Interface edits in a minibinder against a TetR-family regulator

The target was a TetR-family bacterial regulatory protein from Planctomycetes bacterium Pla133, or possibly one domain of it.

Target sequence: MPPAGWGCLDFRTRVLAQRVSAAPRALSMPRPRLDDSDLLTALEGIFRTHGFEGASVGRLVEATGLQRASLYHRFPGGKAQMATAVLTALHQGLVAQILAPLSGDGDLTSRVRAVAGRIDAFYAGGQRPCAIDTLSLGQPTQEVAAAIADTVETLVAGLAGAAREAGATPAAARRRAEEAFVRVEGALVLARASGETRAFKRVIKGLPALLVEGRVEL

Starting minibinder: MISEEEILRKISEYLLKKLGEGAEILAIRMKELSEDIVDVGVVSRFKGLIFLLTVRAIRDEKGEVTLRRLAVPYIYKDENVEEKAKEFFEEFDE

Computed backbone of the complex, before any changes:
């Protein structure tokens, strides 16, 4: 049933109420399952640590606990398929876990602080490298490159949404969100190089001021 | 011509992959560029958030349709959706 009260839309628009769900399929061959979180977590760890090209078959086998034949049975498309599966899971987790507080109750600053806390936890307080960053190195396939871009753009769009809710113009909101992303990623590089997470913690603490108030200084 | 039904199926597959079970398509607007290329503005809902997406549906020589996202999505809290959809579709028409 289309939502009532959509009278501001014109005849060129199709108003729907269509839920998205997985269609049943005839069982034939095992397929990679995105809900196999232990497997995808192990693969993510290797890609996060070693990048796409450094994720050797030996490392993938060791991390997953699967024999080579079993691993490639689950991922017939090889490393590229594994990387895109990891990026798909990261994208879904980004929306479901990191951006989720934006939909919650409370004032905007508190919701943005909660998002910042989710980012902090995701990167283990600055100790964990960014899989998106490591997977972007080298020459990723077109499929992997598109998945990386999609995930980054979704994070930036979510942060920009918070800035727009605070009253920023679309252009200003985009700039604040990009700045936030740059600061988080740069702080992760600093933490890796220095062994100290002080800059990362400062960036996290400053995210509400940046996104909600537009304050550039920390 | 790419049918509306096939476009909706491909959008559903896209949203399931990117968001997960429980996403909703609330509204679409289509802009036909050719018999094989259609741009689609999509208003969707997932877990209290509204996602405003611009995608391009392309049919290849073998008749297979794929989607490509054309622009950074807008993401909002699930409030004032009609107004946000109107503004989005006005931008989409440009």
């Amino acid at each position: 049933m289309p939502p009532a009260g959509w009278g501001c839309l014109d005849f060129r628009t199709r108003v729907l109420a269509q839920r998205v769900s997985a269609a049943p399929r005839a069982l034939s061959m095992p397929r990679p399952r995105l809900d196999d979180s232990d497997l995808l977590t192990a693969l993510e760890g290797i890609f996060r640590t070693h990048g796409f090209e450094g994720a050797s078959v030996g490392r993938l086998v060791e991390a997953t606990g699967l024999q080579r034949a079993s691993l490639y049975h689950r991922f017939p498309g090889g490393k590229a398929q594994m990387a895109t599966a990891v990026l798909t899971a990261l994208h879904q987790g980004l929306v479901a876990q990191i951006l989720a507080p934006l939909s919650g109750d409370g004032d905007l600053t508190s919701r943005v602080r909660a998002v910042a806390g989710r980012i902090d936890a995701f990167y283990a307080g600055g100790q964990r490298p960014c899989a998106i960053d490591t997977l972007s190195l080298g020459q990723p396939t077109q499929e992997v490159a598109a998945a990386i871009a999609d995930t980054v753009e979704t994070l930036v769009a979510g942060l920009a949404g918070a800035a727009r809710e605070a009253g920023a113009t679309p252009a200003a909101a985009r700039r604040r969100a990009e700045e936030a992303f740059v600061r988080v990623e740069g702080a992760l590089v600093l933490a890796r190089a220095s062994g100290e997470t002080r800059a990362f913690k400062r960036v996290i603490k400053g995210l509400p001021a940046l996104l909600v108030e537009g304050r550039v200084e920390l | 011509m790419i049918s509306e039904e096939e476009i909706l199926r491909k959008i559903s597959e896209y949203l399931l992959k990117k968001l997960g079970e429980g996403a909703e398509i609330l509204a679409i607007r289509m802009k036909e560029l050719s018999e094989d290329i259609v741009d689609v503005g999509v208003v969707s809902r997932f877990k209290g958030l509204i996602f405003l997406l611009t995608v391009r549906a392309i049919r290849d020589e073998k008749g297979e349709v794929t989607l490509r996202r054309l622009a950074v999505p807008y993401i909002y809290k699930d409030e004032n959706v009609e107004e946000k959809a109107k503004e989005f579709f006005e931008e989409f028409d440009e």

All structures and binding changes here were computed predictions, with nothing measured in the lab.

When Lys18→Arg/Val81→Pro was introduced into the starting design, the initial baseline, predicted binding held about steady. Like the lysine, binder Arg18 lay against target His91 and formed a salt bridge with target Asp150, and it added a hydrogen bond to target Thr151. Pro81 kept the valine's contact with target Trp6, while binder Val72 lost target Ala157. With no net gain, the baseline stayed.

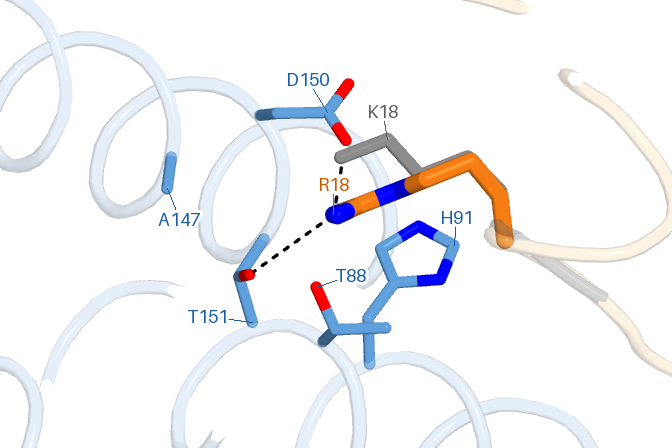
Lys18→Arg near target His91, Asp150 and Thr151, with the old side chain in gray, the new one in orange and target residues in blue. In every panel, a dashed line is a polar contact in that particular model; a bond that most other predictions lack is treated as absent in the text.

With Leu19→Tyr/Leu26→Ala/Phe51→Ala applied, predicted binding was greatly reduced. In the baseline, binder Leu19 and Phe51 both rested on target Val95, and binder Leu26 covered target Trp6. The variant could not be placed reliably, so its contacts were unknown. The alanines plausibly stripped nonpolar surface from both patches, while tyrosine added bulk and a hydroxyl beside Val95.

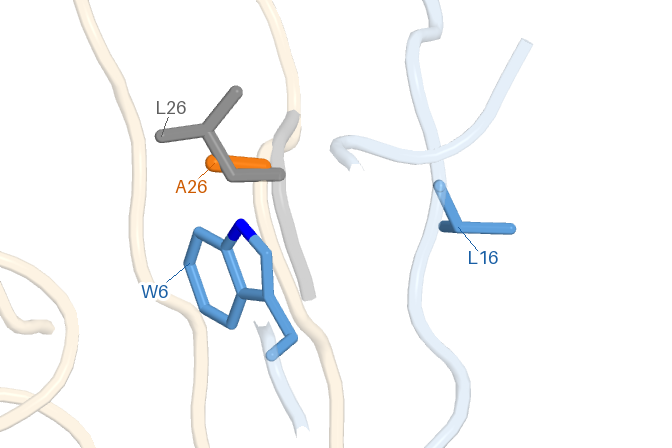
Leu26→Ala near target Trp6 and Leu16, with the variant laid onto the baseline's pose.

Putting Leu8→Val/Lys17→Thr into the binder raised its predicted affinity. Both edits lay in the first helix. Val8 kept the leucine's contact with target Leu16 and also touched target Gln18. Thr17 gave up the lysine's contact with target Thr88 but retained the backbone hydrogen bond to target Gln92. Shorter side chains may have let the helix settle more closely, though neither edit was tested alone. This variant became the baseline.

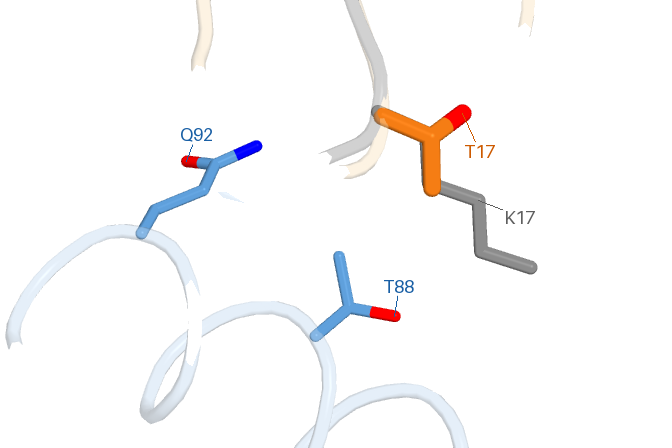
Lys17→Thr near target Thr88 and Gln92.

Lys18→Tyr/Ile28→Asn/Phe51→Tyr made predicted binding much weaker, and no trustworthy complex emerged. Tyrosine at binder position 18 could not supply the lysine's charge opposite target Asp150. Binder Ile28 had lain against target Arg14 and Leu16, and binder Phe51 against target Val95, so those edits brought polar groups into nonpolar contacts. Any of these changes could have contributed.

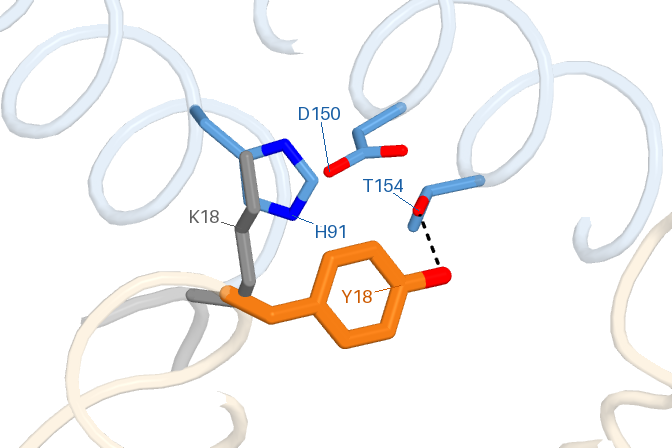
Lys18→Tyr near target His91, Asp150 and Thr154.

In the Ser12→Lys variant, the modelled interaction with the target was weakened. The binder's serine had only grazed target Gln18 and Val20, whereas the lysine lay against both and hydrogen-bonded to Gln18. Binder Leu16, a helical turn away, lost its contact with target Ser21. The long side chain may have disturbed the helix's fit, but the contacts did not clearly explain the decline.

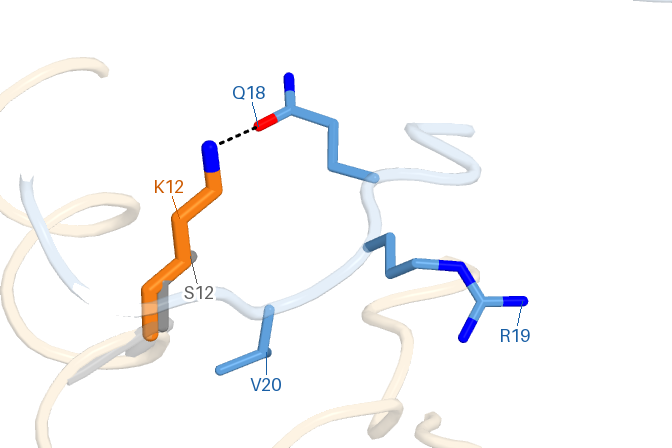
Ser12→Lys near target Gln18, Arg19 and Val20.

When Gly20→Asp/Gly48→Gln was introduced into the baseline, predicted binding declined sharply, leaving no dependable arrangement of the chains. Both glycines sat in binder loops, with Gly20 just brushing target Gln92 and Gly48 target Ser103. Such light contacts hardly accounted for the loss. Glycine allows backbone angles that other residues resist, so one or both loops may have needed it for their shape.

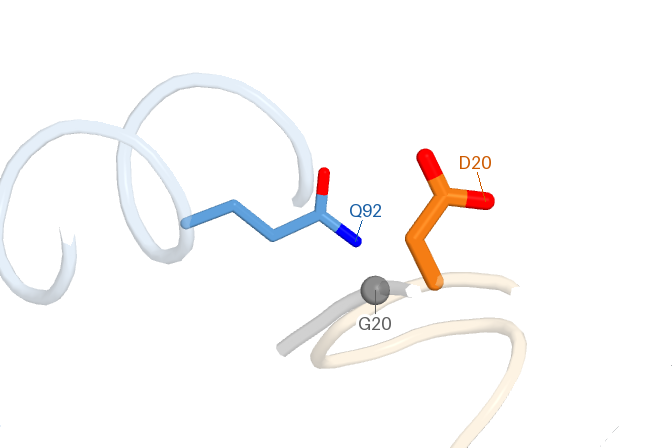
Gly20→Asp near target Gln92.

With Lys18→Arg applied alone, binding was expected to be roughly maintained. Binder Arg18 kept the backbone hydrogen bond and packing with target His91, but this time lacked the lysine's contact and salt bridge with target Asp150. Arginine had now been tolerated both with and without that bridge, which suggested that the charge pair was not essential. The baseline kept its lysine.

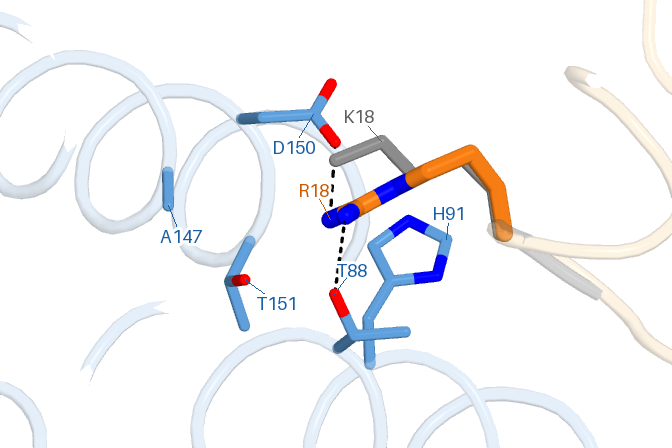
Lys18→Arg near target His91, Asp150 and Thr151.

Putting Gly22→Gln/Ala23→Val/Ile25→Ser into the binder lowered predicted affinity steeply. These residues of the binder's first strand had made backbone hydrogen bonds to target Arg19, Val20 and Gln18, respectively, pairing with a short target strand. None of the replacements held a stable contact. The binder moved, its Glu4 lost the salt bridge to target Arg14, and its Glu79 approached the like-charged target Glu165. The pairing apparently depended on suitable side chains as well as backbone.

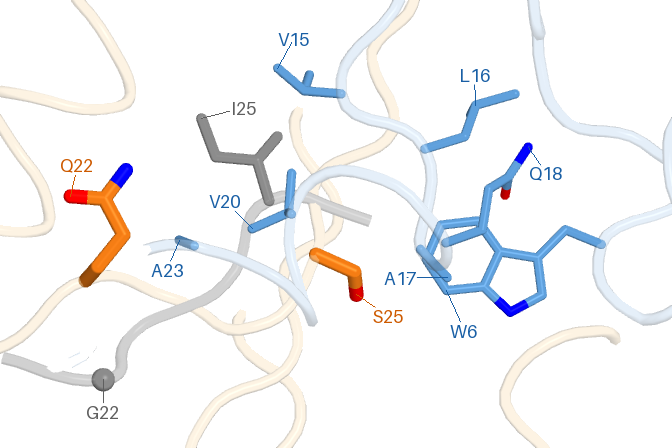
Ile25→Ser and Gly22→Gln near target Leu16, Ala17, Gln18 and Val20.

Ser12→Asn/Val72→Gln/Lys77→Gln made predicted binding far weaker, with no reliable placement of the binder. Its Ser12 had only skimmed the target strand, and its Val72 had touched target Glu153 and Ala157. Binder Lys77 had lain against target Ser103 and hydrogen-bonded to the backbone of target Gly104. Glutamine removed a positive charge near target Arg111, but any relief of repulsion was evidently outweighed, and the responsible edit could not be identified.

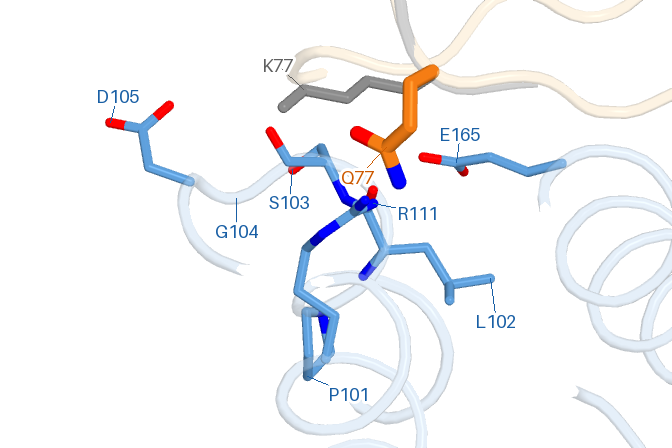
Lys77→Gln near target Ser103, Gly104 and Arg111, with the variant laid onto the baseline's pose.

In the Leu19→Ile/Ile25→Tyr/Ala27→Gly variant, the computed interaction was greatly weakened. Binder Ile19 only grazed target Val95, where the leucine had sat firmly. Tyr25 lost the isoleucine's hold on target Leu16 and Gln18, and Gly27 lost the alanine's contact with target Trp6. The binder took up a different position. A bulky ring and a flexible glycine in the same strand may have unsettled its pairing with the target.

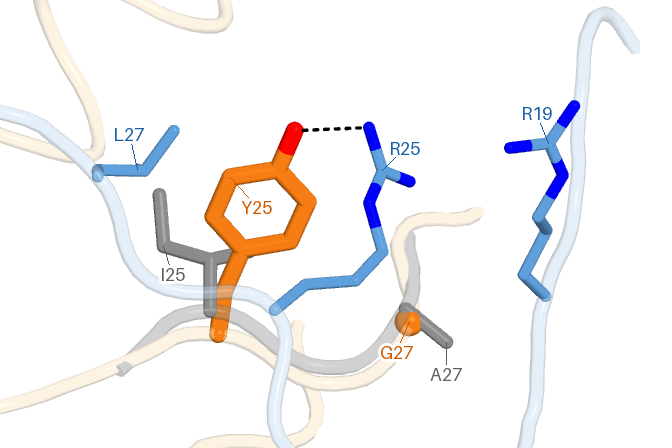
Ile25→Tyr and Ala27→Gly with target Arg19, Arg25 and Leu27, the baseline binder laid onto the variant's pose.

When Gly20→Gln/Ala27→Met was introduced into the baseline, predicted binding dropped a long way. Binder Gln20 lost the glycine's light contact with target Gln92. Met27 no longer met target Trp6 and only brushed target Arg14 and Val15. Binder Leu26 also lost Trp6, and binder Ile28 stopped resting on Arg14. Methionine may have been too large for the space beside the tryptophan, although the loop edit could equally have contributed.

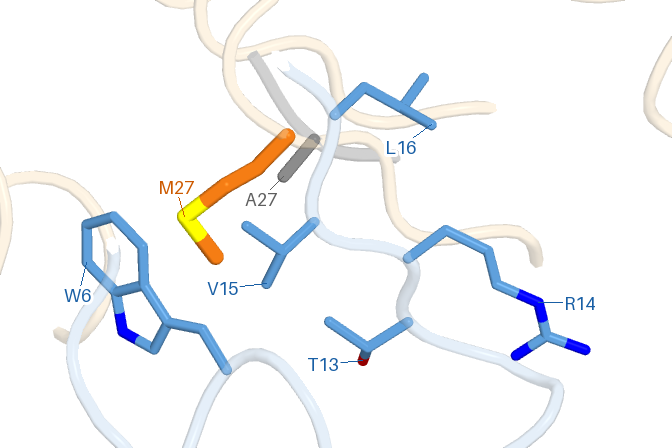
Ala27→Met near target Trp6, Arg14 and Val15.

With Ala23→Leu/Ile25→Ser/Phe89→Leu applied, predicted binding was severely reduced, and the modelled complex was too uncertain to read. Binder Ala23 had fitted against target Val20, Ile25 against target Leu16 and Gln18, and Phe89, in the second helix, against target Thr13. Leucine might have crowded Val20, while the other edits removed nonpolar surface.

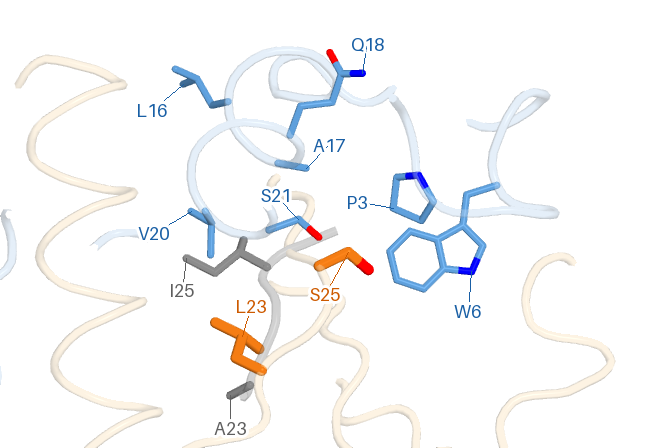
Ile25→Ser and Ala23→Leu near target Leu16, Gln18, Val20 and Ser21.

Putting Ala23→Glu/Ala27→Asn/Ala85→Phe into the binder caused a large fall in predicted affinity and gave no credible docking. Binder Ala27 and Ala85 had both touched target Trp6, from the first strand and second helix, and binder Ala23 had met target Val20. Every replacement was larger and two were polar, so crowding or buried polar groups were plausible causes.

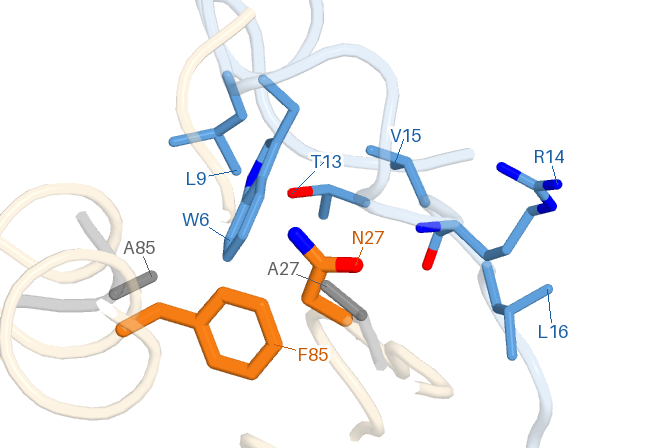
Ala27→Asn and Ala85→Phe near target Trp6, Leu9 and Thr13, with the variant laid onto the baseline's pose.

Val72→His made predicted binding stronger. In this binder loop, valine had touched target Glu153 and Ala157, while histidine lay against Glu153 and target Arg174. The following strand also gained contacts, with binder Pro73 reaching Glu153, Ile75 reaching target Thr154 and Tyr76 reaching target Gly161. The polar ring probably suited the charged surroundings and helped seat the strand along the target helix. This variant became the baseline.

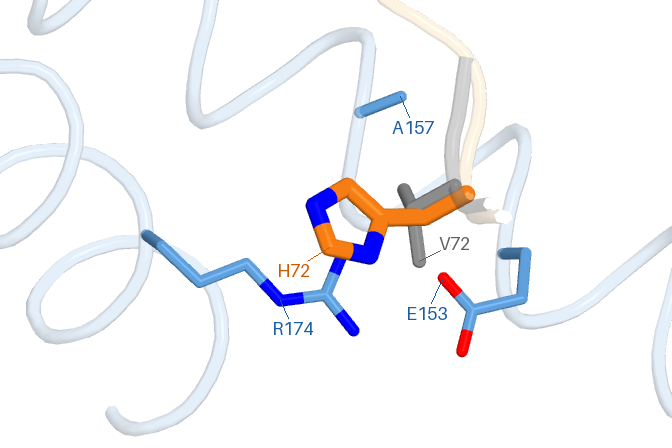
Val72→His near target Glu153, Ala157 and Arg174.

In the Pro73→Ala/Tyr76→Glu/Glu82→Pro variant, the predicted interaction was strengthened. Binder Glu76 replaced the tyrosine's packing and hydrogen bond at target Arg164 with a salt bridge, and gave up target Gly161. Ala73 only skimmed target Ala157, where proline had met both Glu153 and Ala157. Pro82 stayed against target Gly5 and Trp6 but lacked the glutamate's hydrogen bond to the Trp6 backbone. The new charge pair, or proline stiffening the start of the second helix, may have helped, but neither was isolated. All three edits entered the baseline.

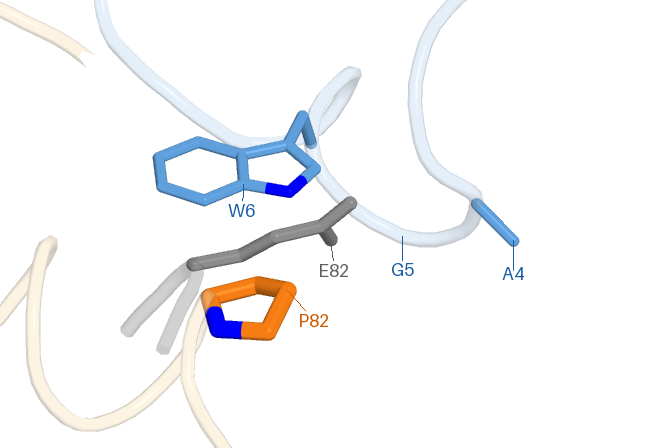
Glu82→Pro near target Ala4, Gly5 and Trp6.

When Leu16→Val/Ile25→Phe was introduced into the baseline, predicted binding declined heavily, and the binder's position became uncertain. Binder Leu16 had spanned target Val20, Ser21 and Ala22, a reach that the shorter valine would probably lack. Binder Ile25 had paired with target Gln18 through its backbone, and an aromatic ring may have fitted poorly there. The baseline was retained.

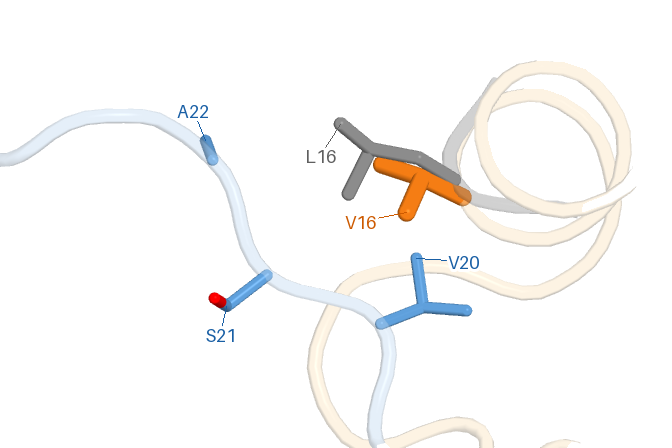
Leu16→Val near target Val20, Ser21 and Ala22, with the variant laid onto the baseline's pose.

The best design overall carried Leu8→Val/Lys17→Thr/Val72→His/Pro73→Ala/Tyr76→Glu/Glu82→Pro. It was predicted to bind far better than the starting design, with a confidently modelled interface.

Final minibinder: MISEEEIVRKISEYLLTKLGEGAEILAIRMKELSEDIVDVGVVSRFKGLIFLLTVRAIRDEKGEVTLRRLAHAYIEKDENVPEKAKEFFEEFDE

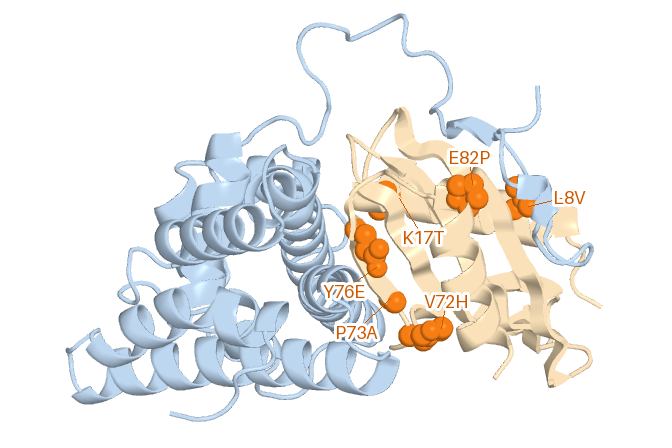
The whole final complex, with the target in pale blue, the binder in pale orange and the side chains that differ from the start as orange spheres.

The predictions favored a binder whose first strand paired, backbone to backbone, with the target between Arg14 and Val20. They favored small alanines at binder positions 23 and 27 and isoleucine at 25. Target Trp6 was best surrounded by nonpolar binder residues (Leu26, Ala27, Val81, Pro82 and Ala85), and target Val95 was covered by binder Leu19, Phe46 and Phe51. Binder Leu16 lay across target Val20 to Ala22, while binder position 18 accepted lysine or arginine beside target His91. Salt bridges ran from binder Glu4 to target Arg14 and from binder Asp93 to target Arg12.

The predicted gains came from around this core, with shorter side chains at binder positions 8 and 17, histidine at 72, and the combination of Ala73, Pro82 and an acidic residue at 76 facing target Arg164. Only histidine was shown to help alone, and neither it nor Val8 kept a clear target contact in the final model, so their roles may have been indirect.

The predictions disfavored lysine at binder position 12, despite its added contacts. They also went against every variant that replaced binder Gly20, Ala23, Ile25, Ala27, Leu19 or Phe51. Those replacements always came with other edits, so they marked regions to preserve without establishing that each residue was indispensable.